# Editing a minibinder against a YchJ-like domain

The target is a YchJ-like middle NTF2-like domain-containing protein from Gammaproteobacteria.

Target sequence: MLCPCGSSLSFNACCQLYITQQVLAKTPELLMRSRFSAYATKNGQYIFETYGTAQRLKQSINEIQSWADECSWIALTIHHSDETTVEFSAYYIVDNTLCELREKSNFTMEQNQWRYIDGQIIVHNEIRKVNRNDLCPCNNYPTAWSVKKGKKFKHCCAK

Starting binder: QLREQALLVELLYEALLRRAKGEMREELREAFRKFRERFREFQEEVEKDPDNSERFRSAERDFQFFMFRVFRFFRRALERLREQ

This is the structural model for those sequences.
Amino acid sequence: MLCPCGSSLSFNACCQLYITQQVLAKTPELLMRSRFSAYATKNGQYIFETYGTAQRLKQSINEIQSWADECSWIALTIHHSDETTVEFSAYYIVDNTLCELREKSNFTMEQNQWRYIDGQIIVHNEIRKVNRNDLCPCNNYPTAWSVKKGKKFKHCCAK
Amino acid sequence: QLREQALLVELLYEALLRRAKGEMREELREAFRKFRERFREFQEEVEKDPDNSERFRSAERDFQFFMFRVFRFFRRALERLREQ
Repeated sequence: MLCPCGSSLSFNACCQLYITQQVLAKTPELLMRSRFSAYATKNGQYIFETYGTAQRLKQSINEIQSWADECSWIALTIHHSDETTVEFSAYYIVDNTLCELREKSNFTMEQNQWRYIDGQIIVHNEIRKVNRNDLCPCNNYPTAWSVKKGKKFKHCCAK
Repeated sequence: QLREQALLVELLYEALLRRAKGEMREELREAFRKFRERFREFQEEVEKDPDNSERFRSAERDFQFFMFRVFRFFRRALERLREQ
């Protein structure tokens, strides 16, 4: 399985190392990639635990898990990153509708580990409805991790 | 801006509730109750420390994300009613 984060590495050689805590993410970008991969692999616990301490108190792990489960996670595009921020677009499908979340996210170091704090949502839109017999939207993204090009949505990302 | 969006949610909810029956009606009520709770929480967060831009930014981001999900849910309910 390719890593959902769009690195073109296998999952077990990429974000799985962060999600299983074998390696700590050394940058905000790596943390963001691991969080997207956790959404795509339905690991709500990792998403919850990588919030900053104060922000975690306001989060519900059950709601995070439910949202991850509800969506098919298609692709992640990193537009820009620096020492404490990442601007990205996450593409996902919910209720047969392709959506984009573009956010400039803020990160901080807590106890020698990067944590997601908050961000400014730039775009959060429904792009288009996806019919079951349409070519799967993953074919439109170079960073999509679904590898079976040419498949219909119902046989690819529709679950 | 968020206050205007919250008013639109309330108006959409009321319109949907006039037509919805059975399970859909209960789903709409539950979703609206959660919306009102989250909106109240957002207002309280902003009022606790109005000079804390980090607190405001975090609360605003979370509420914006929640609003997207609420609007999507209500728009889908409207589509289902139109198909009936």

All structures and outcomes here are computed predictions, not experimental measurements.

## E45S

Problem: E45, in the binder's second helix, forms a salt bridge with target K58. Is E45S likely to make the binder stickier?

Solution: No, likely unchanged. Serine only grazes K58, so this bridge seems dispensable. The starting design remains the parent, the best design so far.

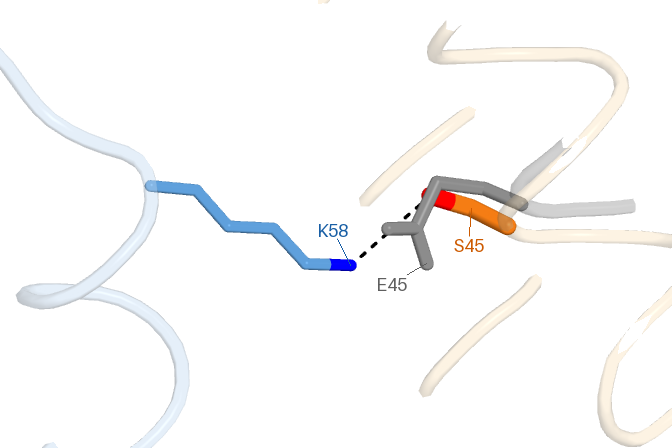
E45S beside target K58, with the old side chain gray, the new one orange and target residues blue. Only one of the repeated predictions is pictured each time, with dashes for its possible hydrogen bonds; the description keeps to bonds found in a majority of the models.

## R61I+R69N

Problem: In the binder's third helix, R61 bridges to target E103, hydrogen-bonds to Y116 and lies against G119 and I121. R69 rests on target W67. Would you expect R61I+R69N to bind more strongly or more weakly?

Solution: Much more weakly, with no reliable docking predicted. Isoleucine cannot make arginine's polar contacts, though either edit could be responsible.

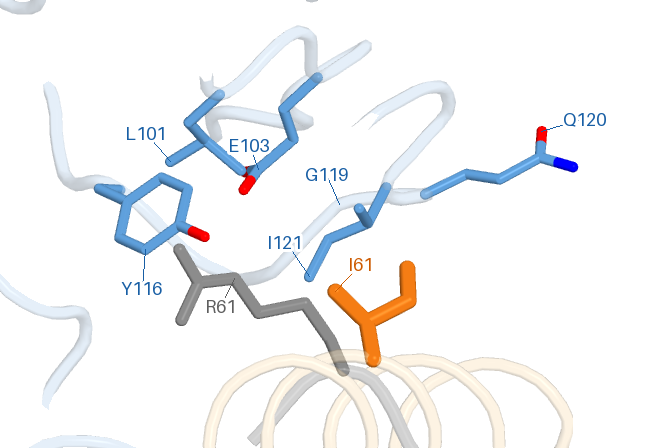
R61I overlaid on the parent's pose, near target E103, Y116 and I121.

## R72L+R75H

Problem: Further along that helix, R72 pairs with target E70 and D95 and touches V94, while R75 pairs with target E126. True or false: R72L+R75H strengthens predicted binding.

Solution: False; it is essentially unchanged. L72 settles against target T97, and H75 finds no lasting partner. Either both edits are neutral or their effects cancel.

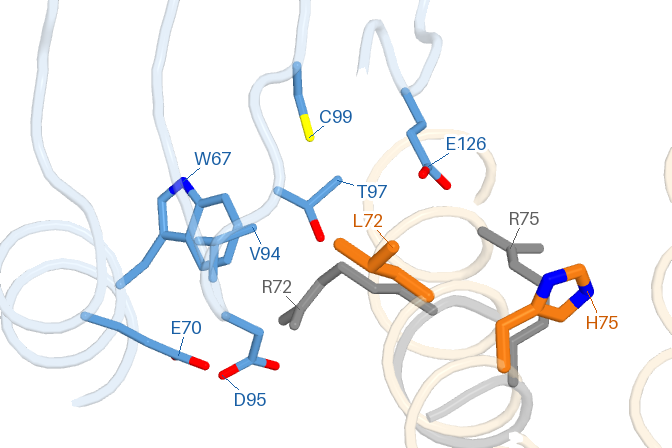
R72L+R75H near target E70, D95, T97 and E126.

## R72L

Problem: Here binder R72, with its bridges to target E70 and D95, is replaced alone. Is the R72L mutant predicted to bind worse?

Solution: No, better, and it becomes the parent. Leucine again meets target T97, so nonpolar packing may suit this spot better than charge. The comparison also suggests that R75H erased this gain by losing the E126 bridge.

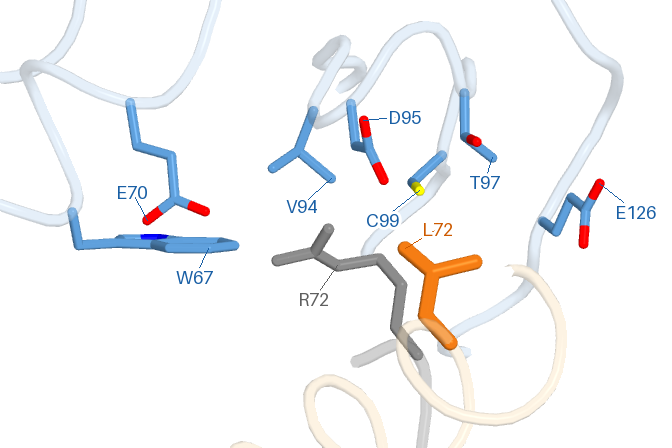
R72L among target E70, V94, D95 and T97.

## R61Q+R75E

Problem: Binder R61 and R75 pair with target E103 and E126, respectively. Is R61Q+R75E likely to make the binder stickier?

Solution: No, likely far less sticky, and no dependable pose emerges. Glutamine removes one positive charge and glutamate reverses the other, both plausibly costly opposite acidic residues.

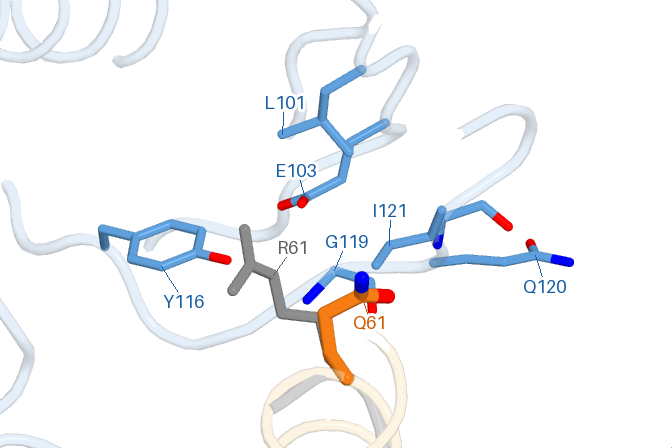
R61Q overlaid on the parent's pose, near target E103 and Y116.

## F68Q+L72R

Problem: In the third helix, F68 lies against target C99, H124 and N125, and L72 against target T97. With F68Q+L72R, would you expect a stronger or weaker binder?

Solution: Much weaker; the model cannot place it with confidence. The starting design docks with R72, so suspicion falls mainly on losing the aromatic ring at 68.

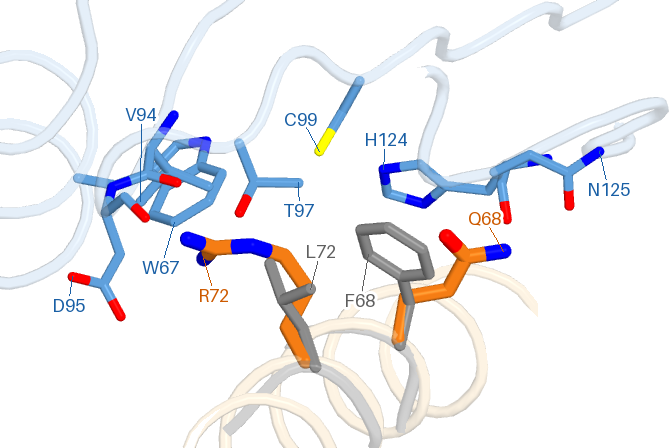
F68Q+L72R overlaid on the parent's pose, near target T97, C99 and H124.

## F68H+R76Q

Problem: Binder F68 covers target C99, H124 and N125, while R76, two turns on, hydrogen-bonds to target T97 and bridges to E126. True or false: F68H+R76Q strengthens predicted binding.

Solution: False; it gets far weaker, with no convincing pose. Histidine's smaller, more polar ring may be a poor substitute, but the lost charge at 76 could matter too.

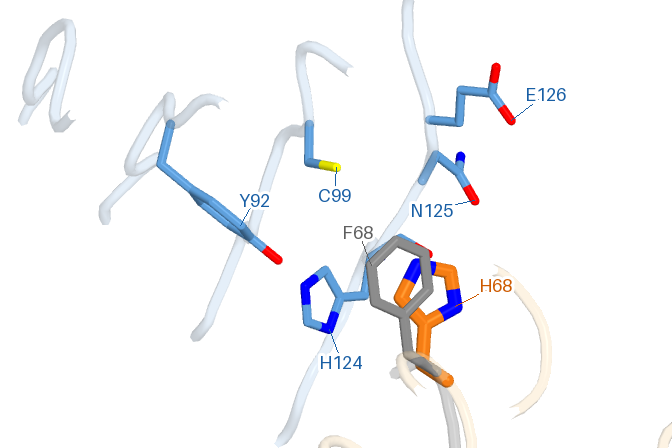
F68H overlaid on the parent's pose, near target C99, H124 and N125.

## F56D+R57M

Problem: In the loop before the binder's third helix, F56 has no regular target contact, and R57 bridges to target D118. Is F56D+R57M predicted to bind worse?

Solution: No, better, and both edits carry forward. D56 hydrogen-bonds to target Q55, while M57 lies against target D118 and forms a backbone hydrogen bond with it. These bonds may outweigh the lost bridge, D56's closeness to the like-charged D118, and binder E54's lost contact with target I117.

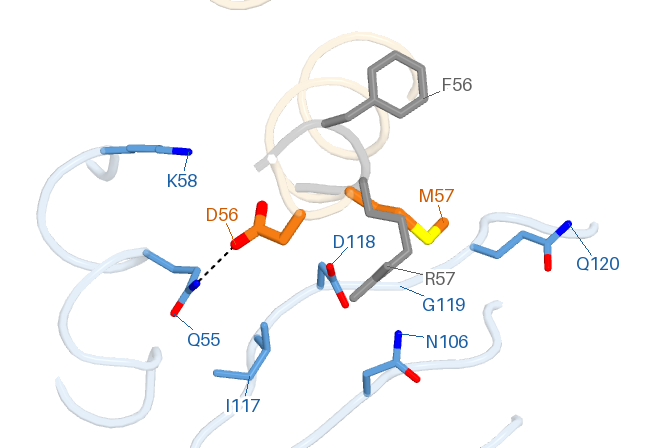
F56D+R57M near target Q55, K58 and D118.

## F65I

Problem: F65, in the third helix, nestles among target W67, L101, I121 and H124. Is F65I likely to make the binder stickier?

Solution: No, likely unchanged, so F65 stays. Isoleucine loses W67 but keeps the others, and binder D56 gains a bridge to target K58. Hydrophobic bulk may matter more here than aromaticity.

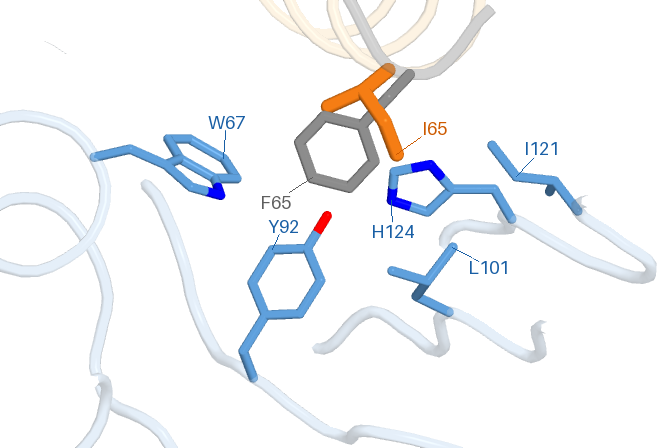
F65I among target W67, L101, I121 and H124.

## L17I+R75K

Problem: L17, in the binder's first helix, has no steady hold on the target, while R75 bridges to target E126. Would you expect L17I+R75K to be a stronger or weaker binder?

Solution: Stronger, making it the new parent. K75 keeps the bridge, and I17 still makes no regular contact. Binder L72 now reaches target W67 and V94, and R76 pairs with target E70, though F65 and F68 lose some packing. The helix may sit a little differently, but neither edit can be credited alone.

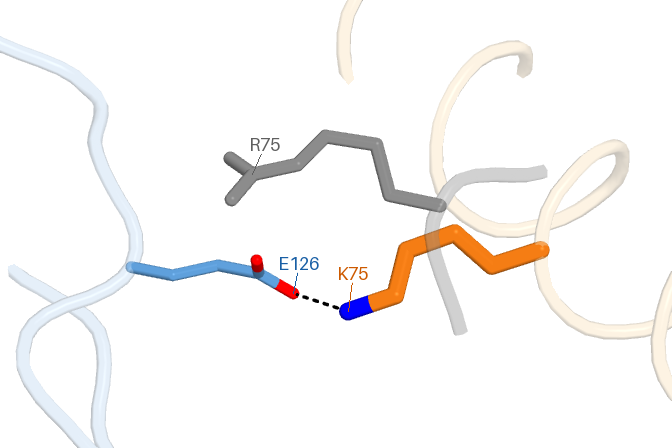
R75K beside target E126.

## R38Y+R76Q

Problem: R38, in the second helix, bridges to target E63, and binder R76 bridges to target E70 and D95. True or false: R38Y+R76Q strengthens predicted binding.

Solution: False; it gets far weaker. Y38 has no stable partner, Q76 merely touches D95, and the binder's loop loses its hydrogen bonds to target Q55 and D118. Removing positive charges opposite acidic residues is the likely cost.

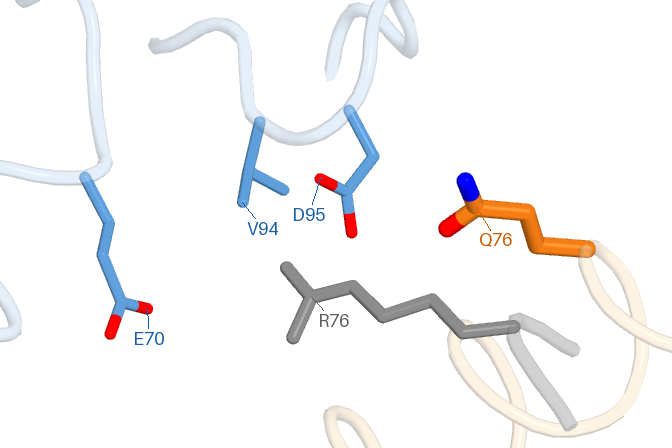
R76Q near target E70, V94 and D95.

## Q64N+R76Q

Problem: Q64, in the third helix, leans on target I121, while R76 pairs with target E70 and D95. Is Q64N+R76Q predicted to bind worse?

Solution: Yes, far worse, with no trustworthy pose. The shorter asparagine may miss I121. Every mutant containing R76Q fares badly, which casts suspicion on that edit, although it never appears alone.

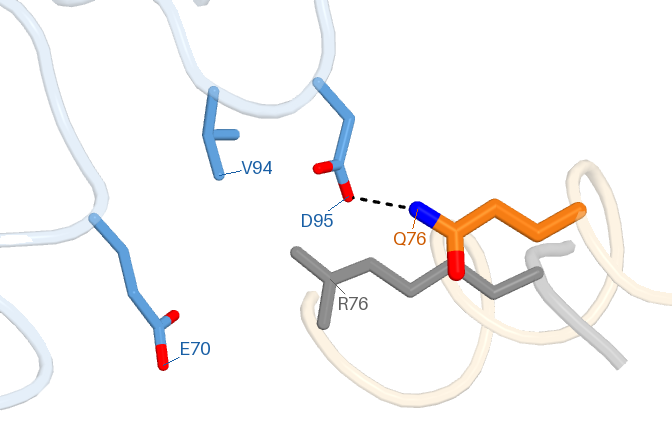
R76Q beside target E70, V94 and D95.

## R38F

Problem: Binder R38 forms a salt bridge with target E63. Is R38F likely to make the binder stickier?

Solution: No, likely less sticky. Phenylalanine, like tyrosine before it, finds no lasting contact. Binder F65 and F68 gain packing, but L72 loses some and R76 lets go of target E70. This single edit suggests that the charge facing E63 matters.

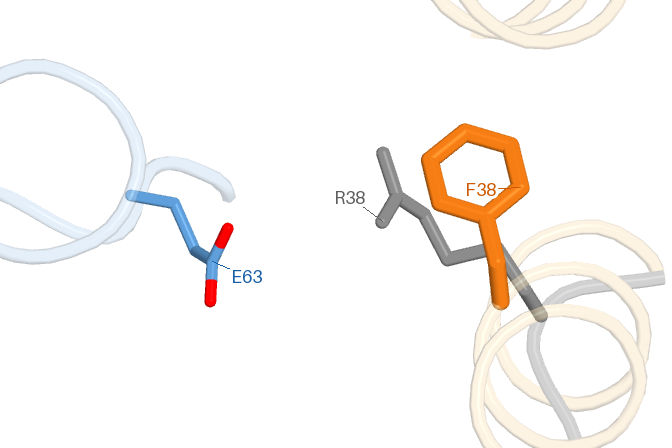
R38F beside target E63.

## F65L+R76A

Problem: In the current parent, F65 touches target W67 and H124, and R76 pairs with target E70 and D95. Would you expect F65L+R76A to bind more strongly or more weakly?

Solution: More weakly. L65 contacts target L101 and I121 instead, A76 holds nothing steadily, and binder L72 loses target W67 and V94. Since isoleucine was tolerated at 65, the missing bridges are the likelier cause.

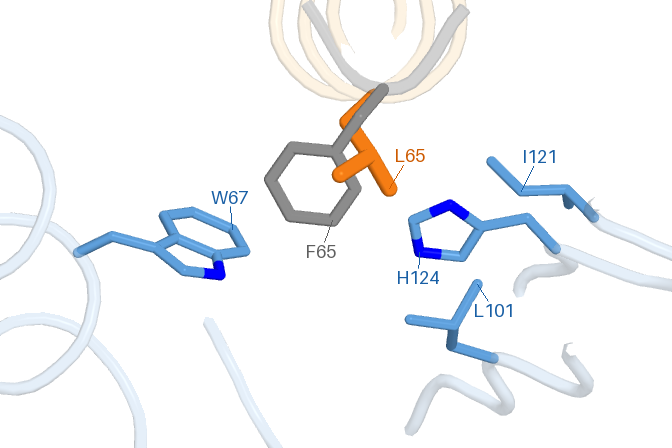
F65L among target W67, L101, I121 and H124.

## R61L+Q64W

Problem: Binder R61 engages target E103, Y116, G119 and I121, and Q64 also touches I121. True or false: R61L+Q64W strengthens predicted binding.

Solution: False; it gets far weaker, and the docking is uncertain. Leucine offers E103 and Y116 no polar partner, and tryptophan may crowd the site.

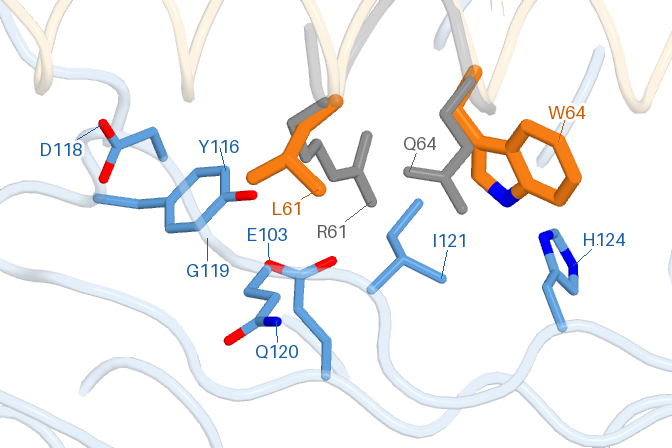
R61L+Q64W overlaid on the parent's pose, near target E103, Y116 and I121.

## L72A

Problem: Binder L72 sits against target W67 and V94. Is L72A predicted to bind worse?

Solution: Yes, far worse, with no credible pose. Both arginine and leucine support docking here, so alanine is probably too small to fill the space.

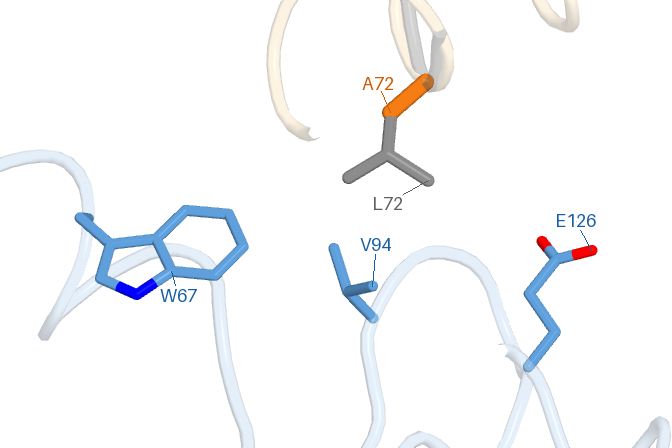
L72A overlaid on the parent's pose, near target W67 and V94.

## R61M

Problem: Binder R61 bridges to target E103, hydrogen-bonds to Y116 and lies along G119 and I121. Is R61M likely to make the binder stickier?

Solution: No, likely far less sticky, without a reliable pose. Methionine is long and flexible but lacks arginine's charged, hydrogen-bonding tip. The need for that tip would also explain the results with isoleucine, glutamine and leucine here.

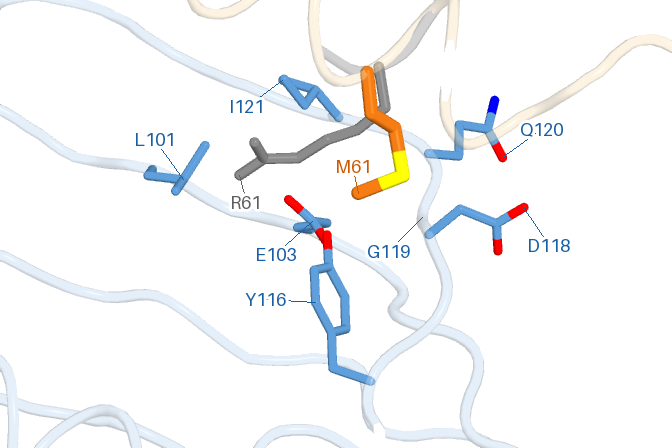
R61M overlaid on the parent's pose, near target E103, Y116 and I121.

## R38K+E41F

Problem: In the second helix, R38 pairs with target E63, while E41 has no consistent target contact. With R38K+E41F, would you expect a stronger or weaker binder?

Solution: Stronger, and both edits are kept. K38 preserves the bridge, and F41 rests on target K58, presumably along its hydrocarbon stem. Binder E45 and D56 also gain contacts with K58, although L72 loses target W67 and V94. Enclosing K58 may explain the gain, but the edits are not tested separately.

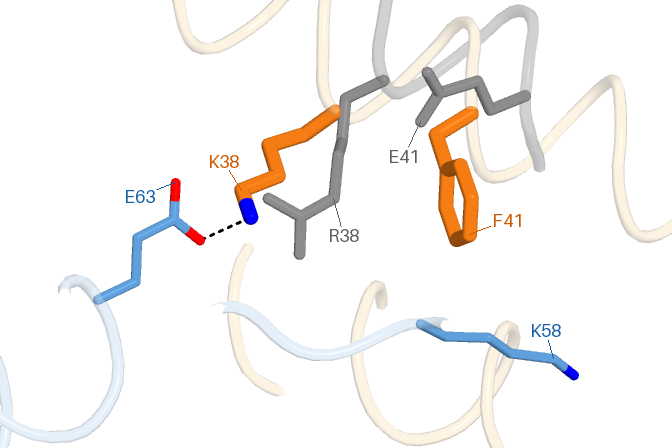
R38K+E41F near target K58 and E63.

## What this target wants

The best design carries L17I+R38K+E41F+F56D+R57M+R72L+R75K. It is predicted to bind far better than the starting design, with a confidently modelled interface.

Final binder: QLREQALLVELLYEALIRRAKGEMREELREAFRKFREKFRFFQEEVEKDPDNSERDMSAERDFQFFMFRVFLFFKRALERLREQ

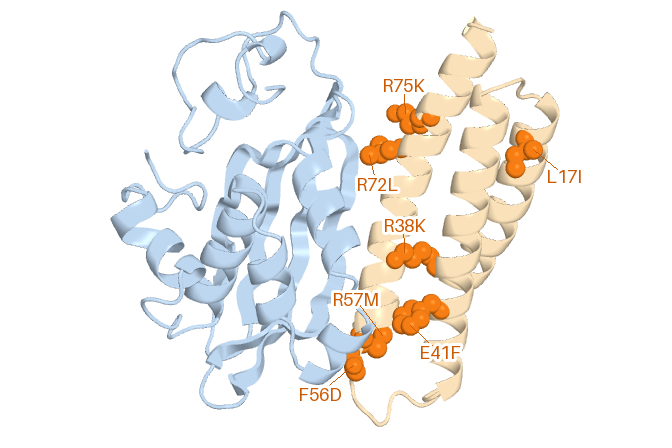
The final complex, with the target pale blue, the binder pale orange and the changed side chains as orange spheres.

The predictions favor an interface built on the binder's third helix. The clearest requirement is arginine at 61, facing target E103 and Y116. Position 65 suits a large hydrophobic residue beside target L101, I121 and H124. Phenylalanine looks best kept at 68, against target C99, H124 and N125, though it was only changed alongside other edits. Position 72 prefers leucine to arginine or alanine, even though L72 has no steady contact in the final model.

Around this core, the models favor positive charge at binder 38 and 75, opposite target E63 and E126. Arginine is probably worth keeping at 76 too, although its bridges are absent from the final model. Binder F41 and D56 beside target K58, and M57 against target D118, all arrive in favorable pairs of edits.

The changes to avoid, on these predictions, are replacing R61, shrinking 72 to alanine, putting an aromatic residue at 38 and, less certainly, making 68 polar or removing the charge at 75 or 76.